Side-chain replacements in a minibinder against a Tol-Pal system-associated acyl-CoA thioesterase

Target, the Tol-Pal system-associated acyl-CoA thioesterase from Xanthomonadaceae: MFSWPTRVYWEDTDAGGLVYHAQYLAFLERARTEWVRALGYGQDGLRRDHGLLFVVAGMQIGFLKPARLDDALEVTVELRRCRRASLIFAQTVRRGEETLISAEVRVAAVDAEHLRPCAIPAALLAQLQAQEVQAGRDG

Starting design, a minibinder of 65 residues: SNNAYYIFAAGLPPILFDTPAMKRVARRIADLLDRADNTGSEEEFQRLLDELHELFQEIARLAAQ

This is the structural model for those sequences.
């Protein structure tokens, strides 16, 4: 399973050293960015070569336990479904074996010039669909 | 419930929406995308994406207020 390391810094936290709820969105987004890069698609390359951006169209987040200053986190990325207009990711934020955040993230494709929703190009769609992971956990 | 819902429009930072009105918008975005993802009609596909674009623009205007 893909994961991306993230360290919590003061800028991520309130005065008590607890991570702002909105900052988890940035942790999740960076991990998805690196997931797509690992497939060969840097964000600037997608814009330049395909005229394409991916934008979050919706997200559901469960806040289970707080992350704190100086925590070493792992942010997971699984692509659950990819179709012509959108992708659905399952993501967690973990501290060791402890799950802090659970999220389902829906991402839409937009054209880079006008920011209009568009189809994912067929070749890219096929590559993404090859990465789909069935929902399931062994005990 | 401990769930939080976020709605995004292209060109804006993520916005936390936890009101019934914003949950309805989130549901509509999801419905439009689900229908676009499941249609075999190119005409319907494009119409649904155009409708989604209009919804994104409306959200951006509301978020700027």
């Amino acid at each position: 399973m893909f994961s991306w390391p993230t360290r919590v810094y003061w800028e991520d936290t309130d005065a008590g050293g607890l991570v702002y709820h909105a900052q988890y969105l940035a942790f999740l987004e960076r991990a998805r960015t690196e997931w797509v890069r690992a497939l060969g698609y840097g964000q600037d390359g997608l814009r330049r070569d395909h005229g394409l951006l991916f934008v979050v169209a919706g997200m559901q987040i469960g806040f289970l336990k707080p992350a704190r200053l100086d925590d070493a986190l792992e942010v997971t990325v699984e692509l659950r479904r990819c179709r012509r207009a959108s992708l659905i990711f399952a993501q967690t934020v973990r501290r060791g074996e402890e799950t802090l955040i659970s999220a389902e993230v829906r991402v839409a494709a937009v054209d880079a010039e006008h920011l209009r929703p568009c189809a994912i190009p067929a070749a890219l769609l096929a590559q993404l669909q090859a990465q789909e992971v069935q929902a399931g956990r062994d005990g | 419930s401990n769930n939080a819902y976020y709605i995004f429009a292209a060109g804006l930072p993520p916005i936390l929406f936890d009101t019934p009105a914003m949950k309805r918008v989130a549901r509509r975005i999801a419905d439009l995308l689900d229908r676009a993802d499941n249609t075999g009609s190119e005409e319907e596909f494009q119409r649904l994406l155009d409708e989604l674009h209009e919804l994104f623009q409306e959200i951006a205007r509301l978020a700027a207020q």

The site had two parts. In one, the binder's strand formed backbone hydrogen bonds with target M59 and I61, while binder Y6, F8 and P14 rested against target L25. In the other, the binder's two helices met target R81 to S86, R106 and the loop around P117, offering carboxylates to the arginines and nonpolar side chains to the surface between them. All structures and outcomes here were computed rather than measured, and real binding may differ.

1. Computationally, the binder carrying D37->Q bound less favorably than the starting design, which remained the running best. On the first helix, D37 had formed a salt bridge with target R106 and hydrogen bonds with the S86 side chain and the backbone of A85 and S86. Glutamine gave these up, keeping contact with target R83 and bonding to the backbone of R84 instead. The longer, neutral amide apparently could not reproduce the aspartate's network.

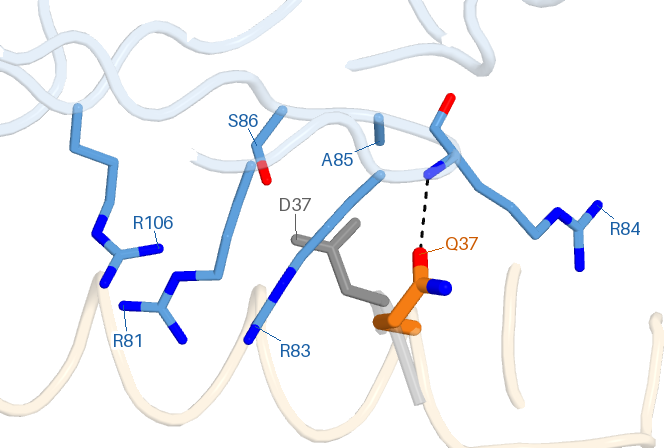
Binder D37->Q, with the old side chain in gray, the new one in orange, and target R81, R83 to S86 and R106 in blue. The close-ups each come from a single predicted structure, whose polar contacts are dashed; some don't hold up in repeat predictions, and the text doesn't count them.

2. In the H53->Y variant, predicted target binding was roughly preserved. On the second helix, histidine had lain against target R116 and P117 and hydrogen-bonded to R116. Tyrosine kept the packing, extended it to target L115 and bonded to the backbone of H114 instead. One polar contact seemed to substitute for another, and H53 was retained.

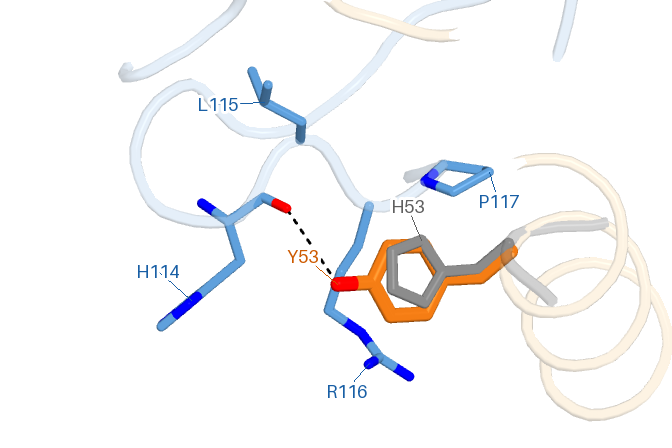
Binder H53->Y beside target H114, L115, R116 and P117.

3. The effect of D37->E was to lower the predicted affinity. Glutamate still touched target R83, but lost the salt bridge to R106 and the hydrogen bonds to A85 and S86. Charge alone was evidently insufficient. Since glutamate and glutamine are both a methylene longer than aspartate, the likeliest reading was that this loop required a short reach. D37 stayed.

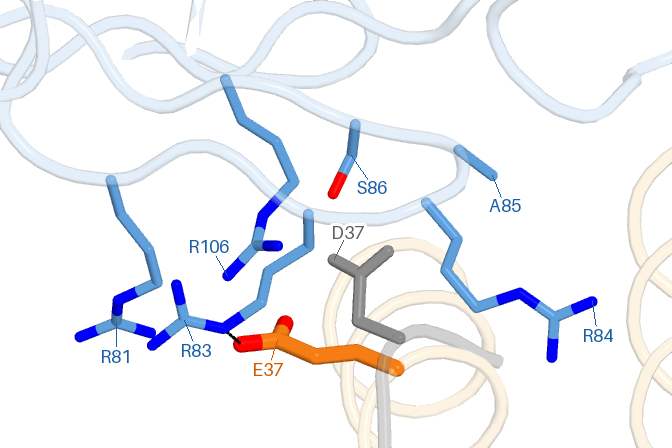
Binder D37->E with target R81, R83 to S86 and R106.

4. When the N3->H variant was assessed, its computed binding was on par with that of the running best. At the start of the binder's strand, asparagine had rested on target Q60, whereas histidine only brushed I61 and G62. Neither arrangement appeared to contribute much, and the replacement was set aside.

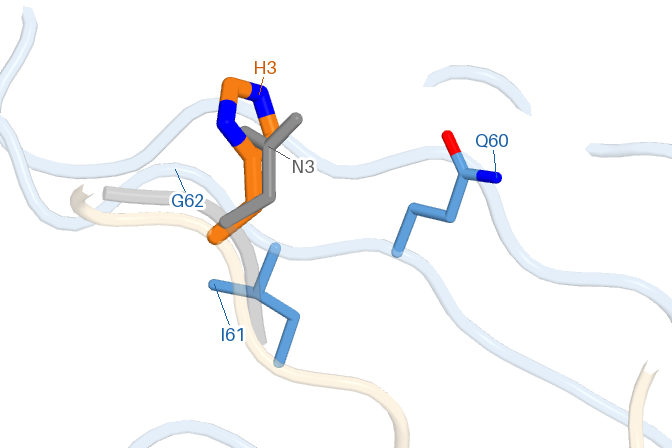
Binder N3->H near target Q60, I61 and G62.

5. The binder carrying A9->L was computed to bind more favorably than the running best, and took its place. Alanine, in the loop after the strand, had made no lasting target contact, and leucine only grazed target V55. Nearby, however, binder Y5 gained packing against target G58 and M59, and binder I7 against target A57. The benefit may therefore have come from a better-seated strand.

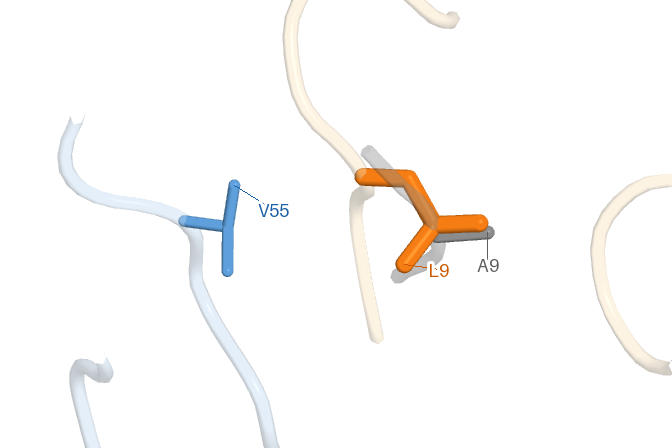
Binder A9->L next to target V55.

6. With N3->H made on the design containing L9, modelled binding was essentially preserved. Here asparagine only skimmed target Q60, I61 and G62, while histidine settled against G62. The closer contact brought no clear advantage, again suggesting a peripheral position, and N3 was kept.

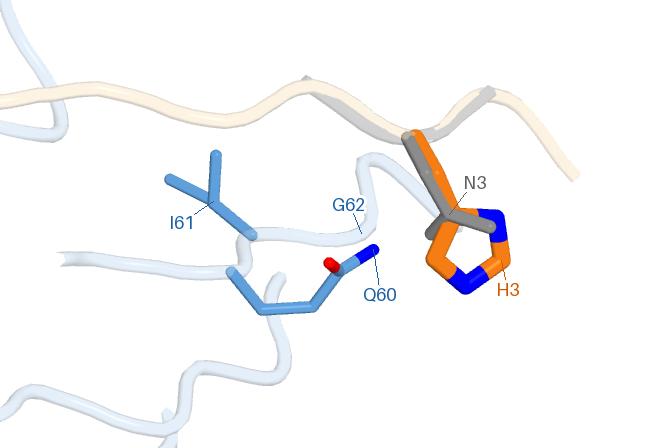
Binder N3->H alongside target Q60 to G62.

7. The F8->H replacement raised the predicted affinity greatly and was carried forward. Phenylalanine had projected from the strand onto target L25, V56 and M59. Histidine kept only the packing and backbone hydrogen bond with V56, while neighboring binder L9 came to rest on target V55. A smaller, more polar ring may have fitted more comfortably beside the paired strands, although the contacts alone did not explain so large a gain.

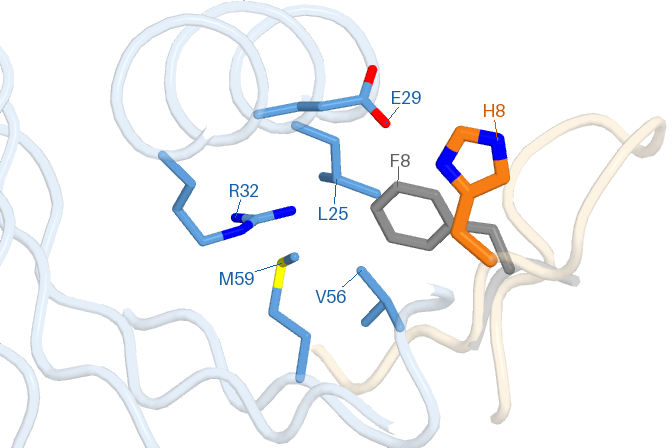
Binder F8->H with target L25, E29, R32, V56 and M59.

8. For the D50->E variant, expected binding was level with that of the running best. Both carboxylates formed a salt bridge from the second helix to target R116. Unlike the network at binder position 37, this pairing accommodated an extra methylene, plausibly because an arginine side chain can adjust more readily than a loop backbone. D50 remained.

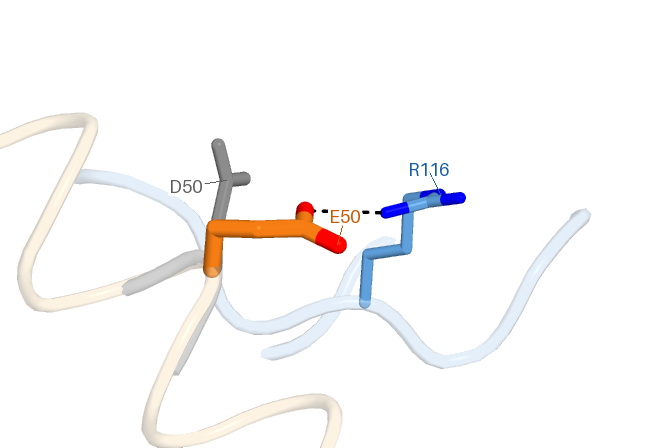
Binder D50->E and target R116.

9. Computationally, the binder carrying Y6->E bound far less favorably than the running best. Tyrosine had covered target L25 and I61 from the middle of the strand. Glutamate touched target L25 and M59, kept the backbone hydrogen bond to M59 and added one to G58, but lost I61. Binder Y5 also lost its packing on target G58, M59 and Q60. Placing a charge on this nonpolar surface probably cost more than the added bond returned, and Y6 was retained.

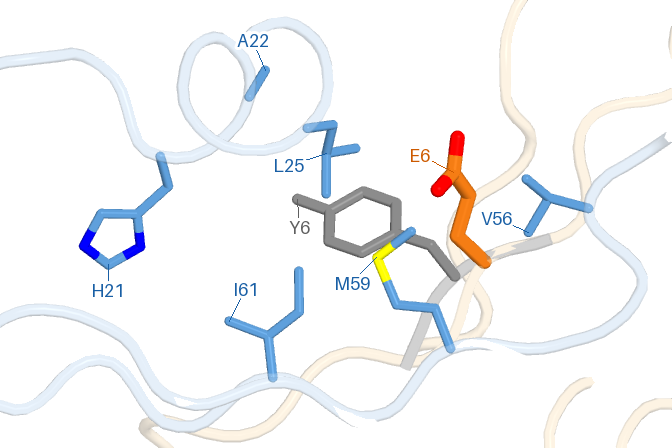
Binder Y6->E among target H21, A22, L25, V56, M59 and I61.

10. In the Y5->L variant, predicted target binding was diminished. Tyrosine had lain along target G58, M59 and Q60, whereas leucine made only glancing contact with M59 and Q60, and binder L9 lost its packing on target V55. Hydrophobicity alone seemed insufficient to hold this part of the strand against the target. The running best was unchanged.

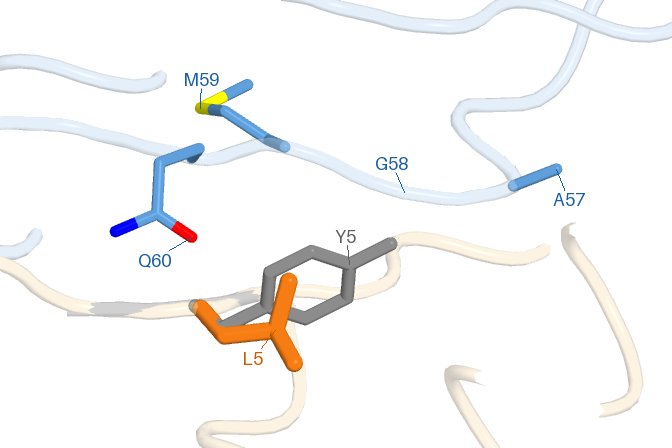
Binder Y5->L beside target A57 to Q60.

11. The effect of Y5->N was a fall in modelled affinity, so tyrosine again stayed. Like leucine, asparagine scarcely reached target M59 and Q60. Packing was also lost between binder L9 and F56 and target V55, and between binder L33 and target A108. The similar results for a polar and a nonpolar residue pointed to lost contact as the common cause.

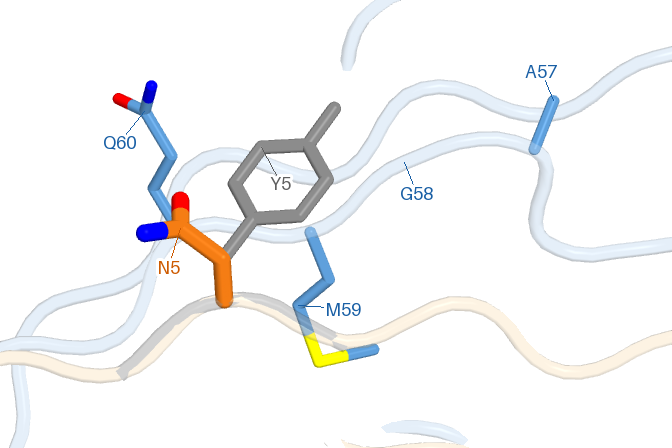
Binder Y5->N with target A57, G58, M59 and Q60.

12. When the M22->K variant was assessed, its predicted binding was comparable to that of the running best. Neither side chain, on the first helix, made a persistent contact with the target, which probably explained the tolerance of a new charge. Binder L33 lost its contact with target A108 without evident cost. The replacement was not kept.

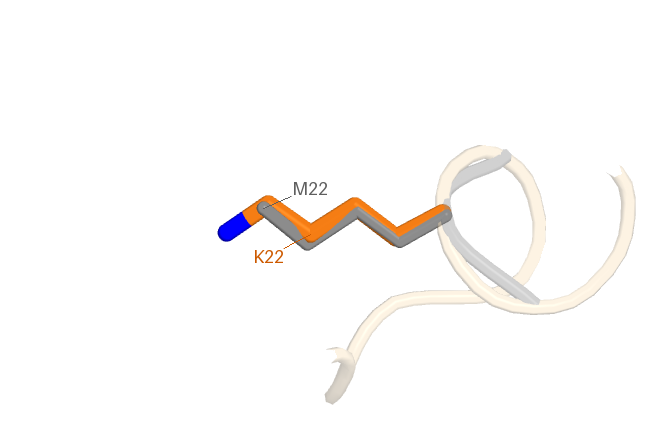
Binder M22->K, with no target residue near enough to be drawn.

13. The binder carrying L52->V was computed to bind about as well as the running best. Valine, though shorter, still reached target P117 from the second helix. Elsewhere, binder F56 gained contact with target A57, while binder L33 lost its packing on target A85, S86 and A108. These shifts may have offset each other, and L52 was left in place.

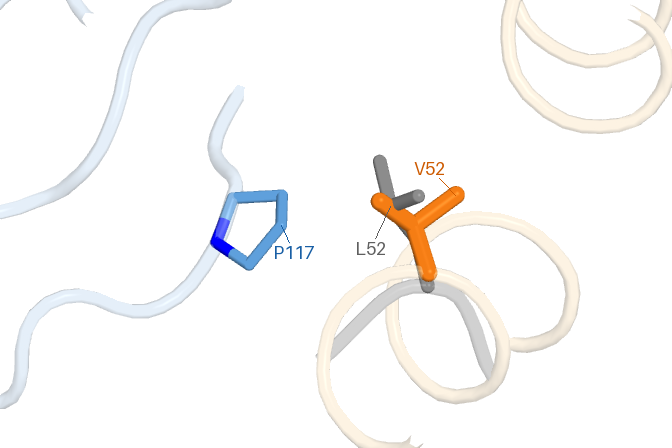
Binder L52->V next to target P117.

14. In the F17->V variant, predicted target binding was enhanced, and this design became the running best. Neither residue at this loop position touched the target consistently. Binder F56 gained packing against target A57, and binder L33 lost it against target A108. The smaller side chain may have altered how the binder's strand and helices sat together, but no direct contact accounted for the result.

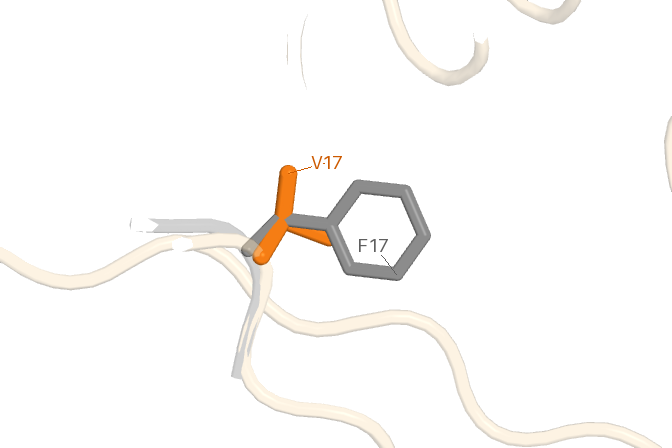
Binder F17->V, with no target residue within drawing distance.

15. The Y5->E replacement left the expected affinity about unchanged and was not adopted. Glutamate lost the tyrosine's contacts with target G58 and M59 but stayed packed against Q60, and binder I29 gained contact with target A57. Leucine and asparagine had both loosened the Q60 contact, so keeping it may have mattered more than having a ring. The comparison was imperfect, however, because those variants lacked V17.

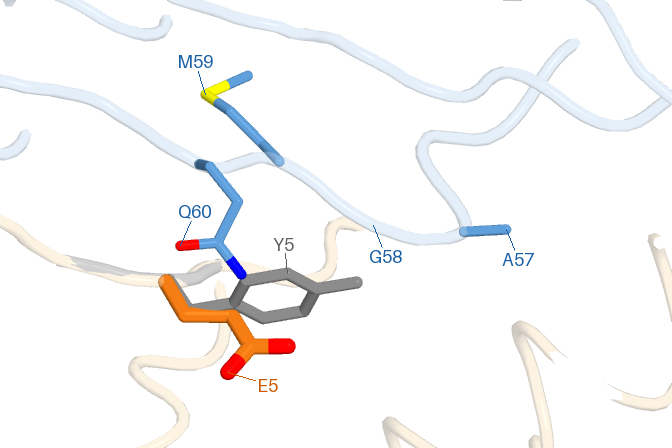
Binder Y5->E alongside target A57 to Q60.

16. For the A30->D variant, computed binding was on par with that of the running best. Aspartate kept the hydrogen bond from this first-helix backbone position to target R106 and added a salt bridge to the same arginine, while binder D37 lost its salt bridge to target R81. With R106 already engaged by binder D34 and D37, another carboxylate may have had little to add. A30 was retained.

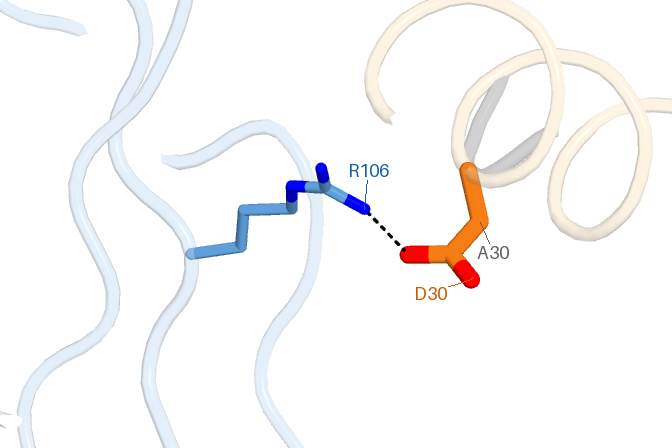
Binder A30->D and target R106.

The best design overall carried F8->H/A9->L/F17->V. It was predicted to bind far better than the start, and its interface was modelled with confidence.

Final design: SNNAYYIHLAGLPPILVDTPAMKRVARRIADLLDRADNTGSEEEFQRLLDELHELFQEIARLAAQ

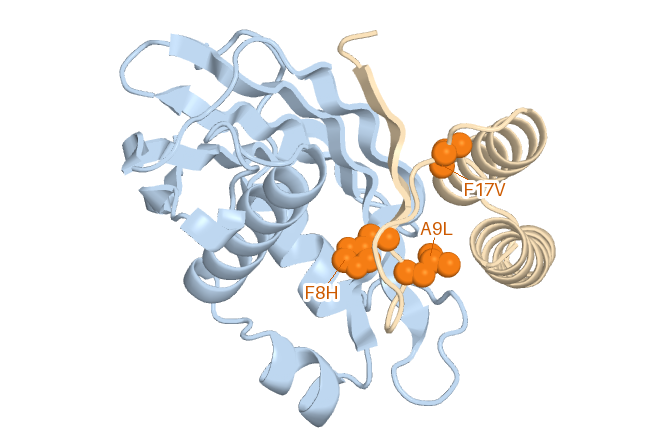
The whole final complex, with the target in pale blue, the binder in pale orange and the side chains that differ from the start as orange spheres.

Along the target's strand, the predictions favored backbone pairing through binder N2, A4, Y6 and H8, with tyrosine at position 6 covering target L25 and I61. Position 5 appeared to need a side chain that stayed against target Q60, as tyrosine and glutamate did. Histidine was strongly preferred to phenylalanine at position 8. Leucine at 9 and valine at 17 were also favored, probably through indirect effects.

On the helical side, the predictions favored a short carboxylate at binder position 37, where it could engage target A85, S86 and R106 together. Binder D34 and E42 supplied further salt bridges, L33 and F45 lay against the target loop around A85, and L49, L52, H53 and F56 surrounded target P117. Of these supporting positions, only 52 and 53 were varied, and each tolerated its replacement. The changes to avoid, by prediction, were glutamate at position 6 above all, a longer side chain at 37, and leucine or asparagine at 5.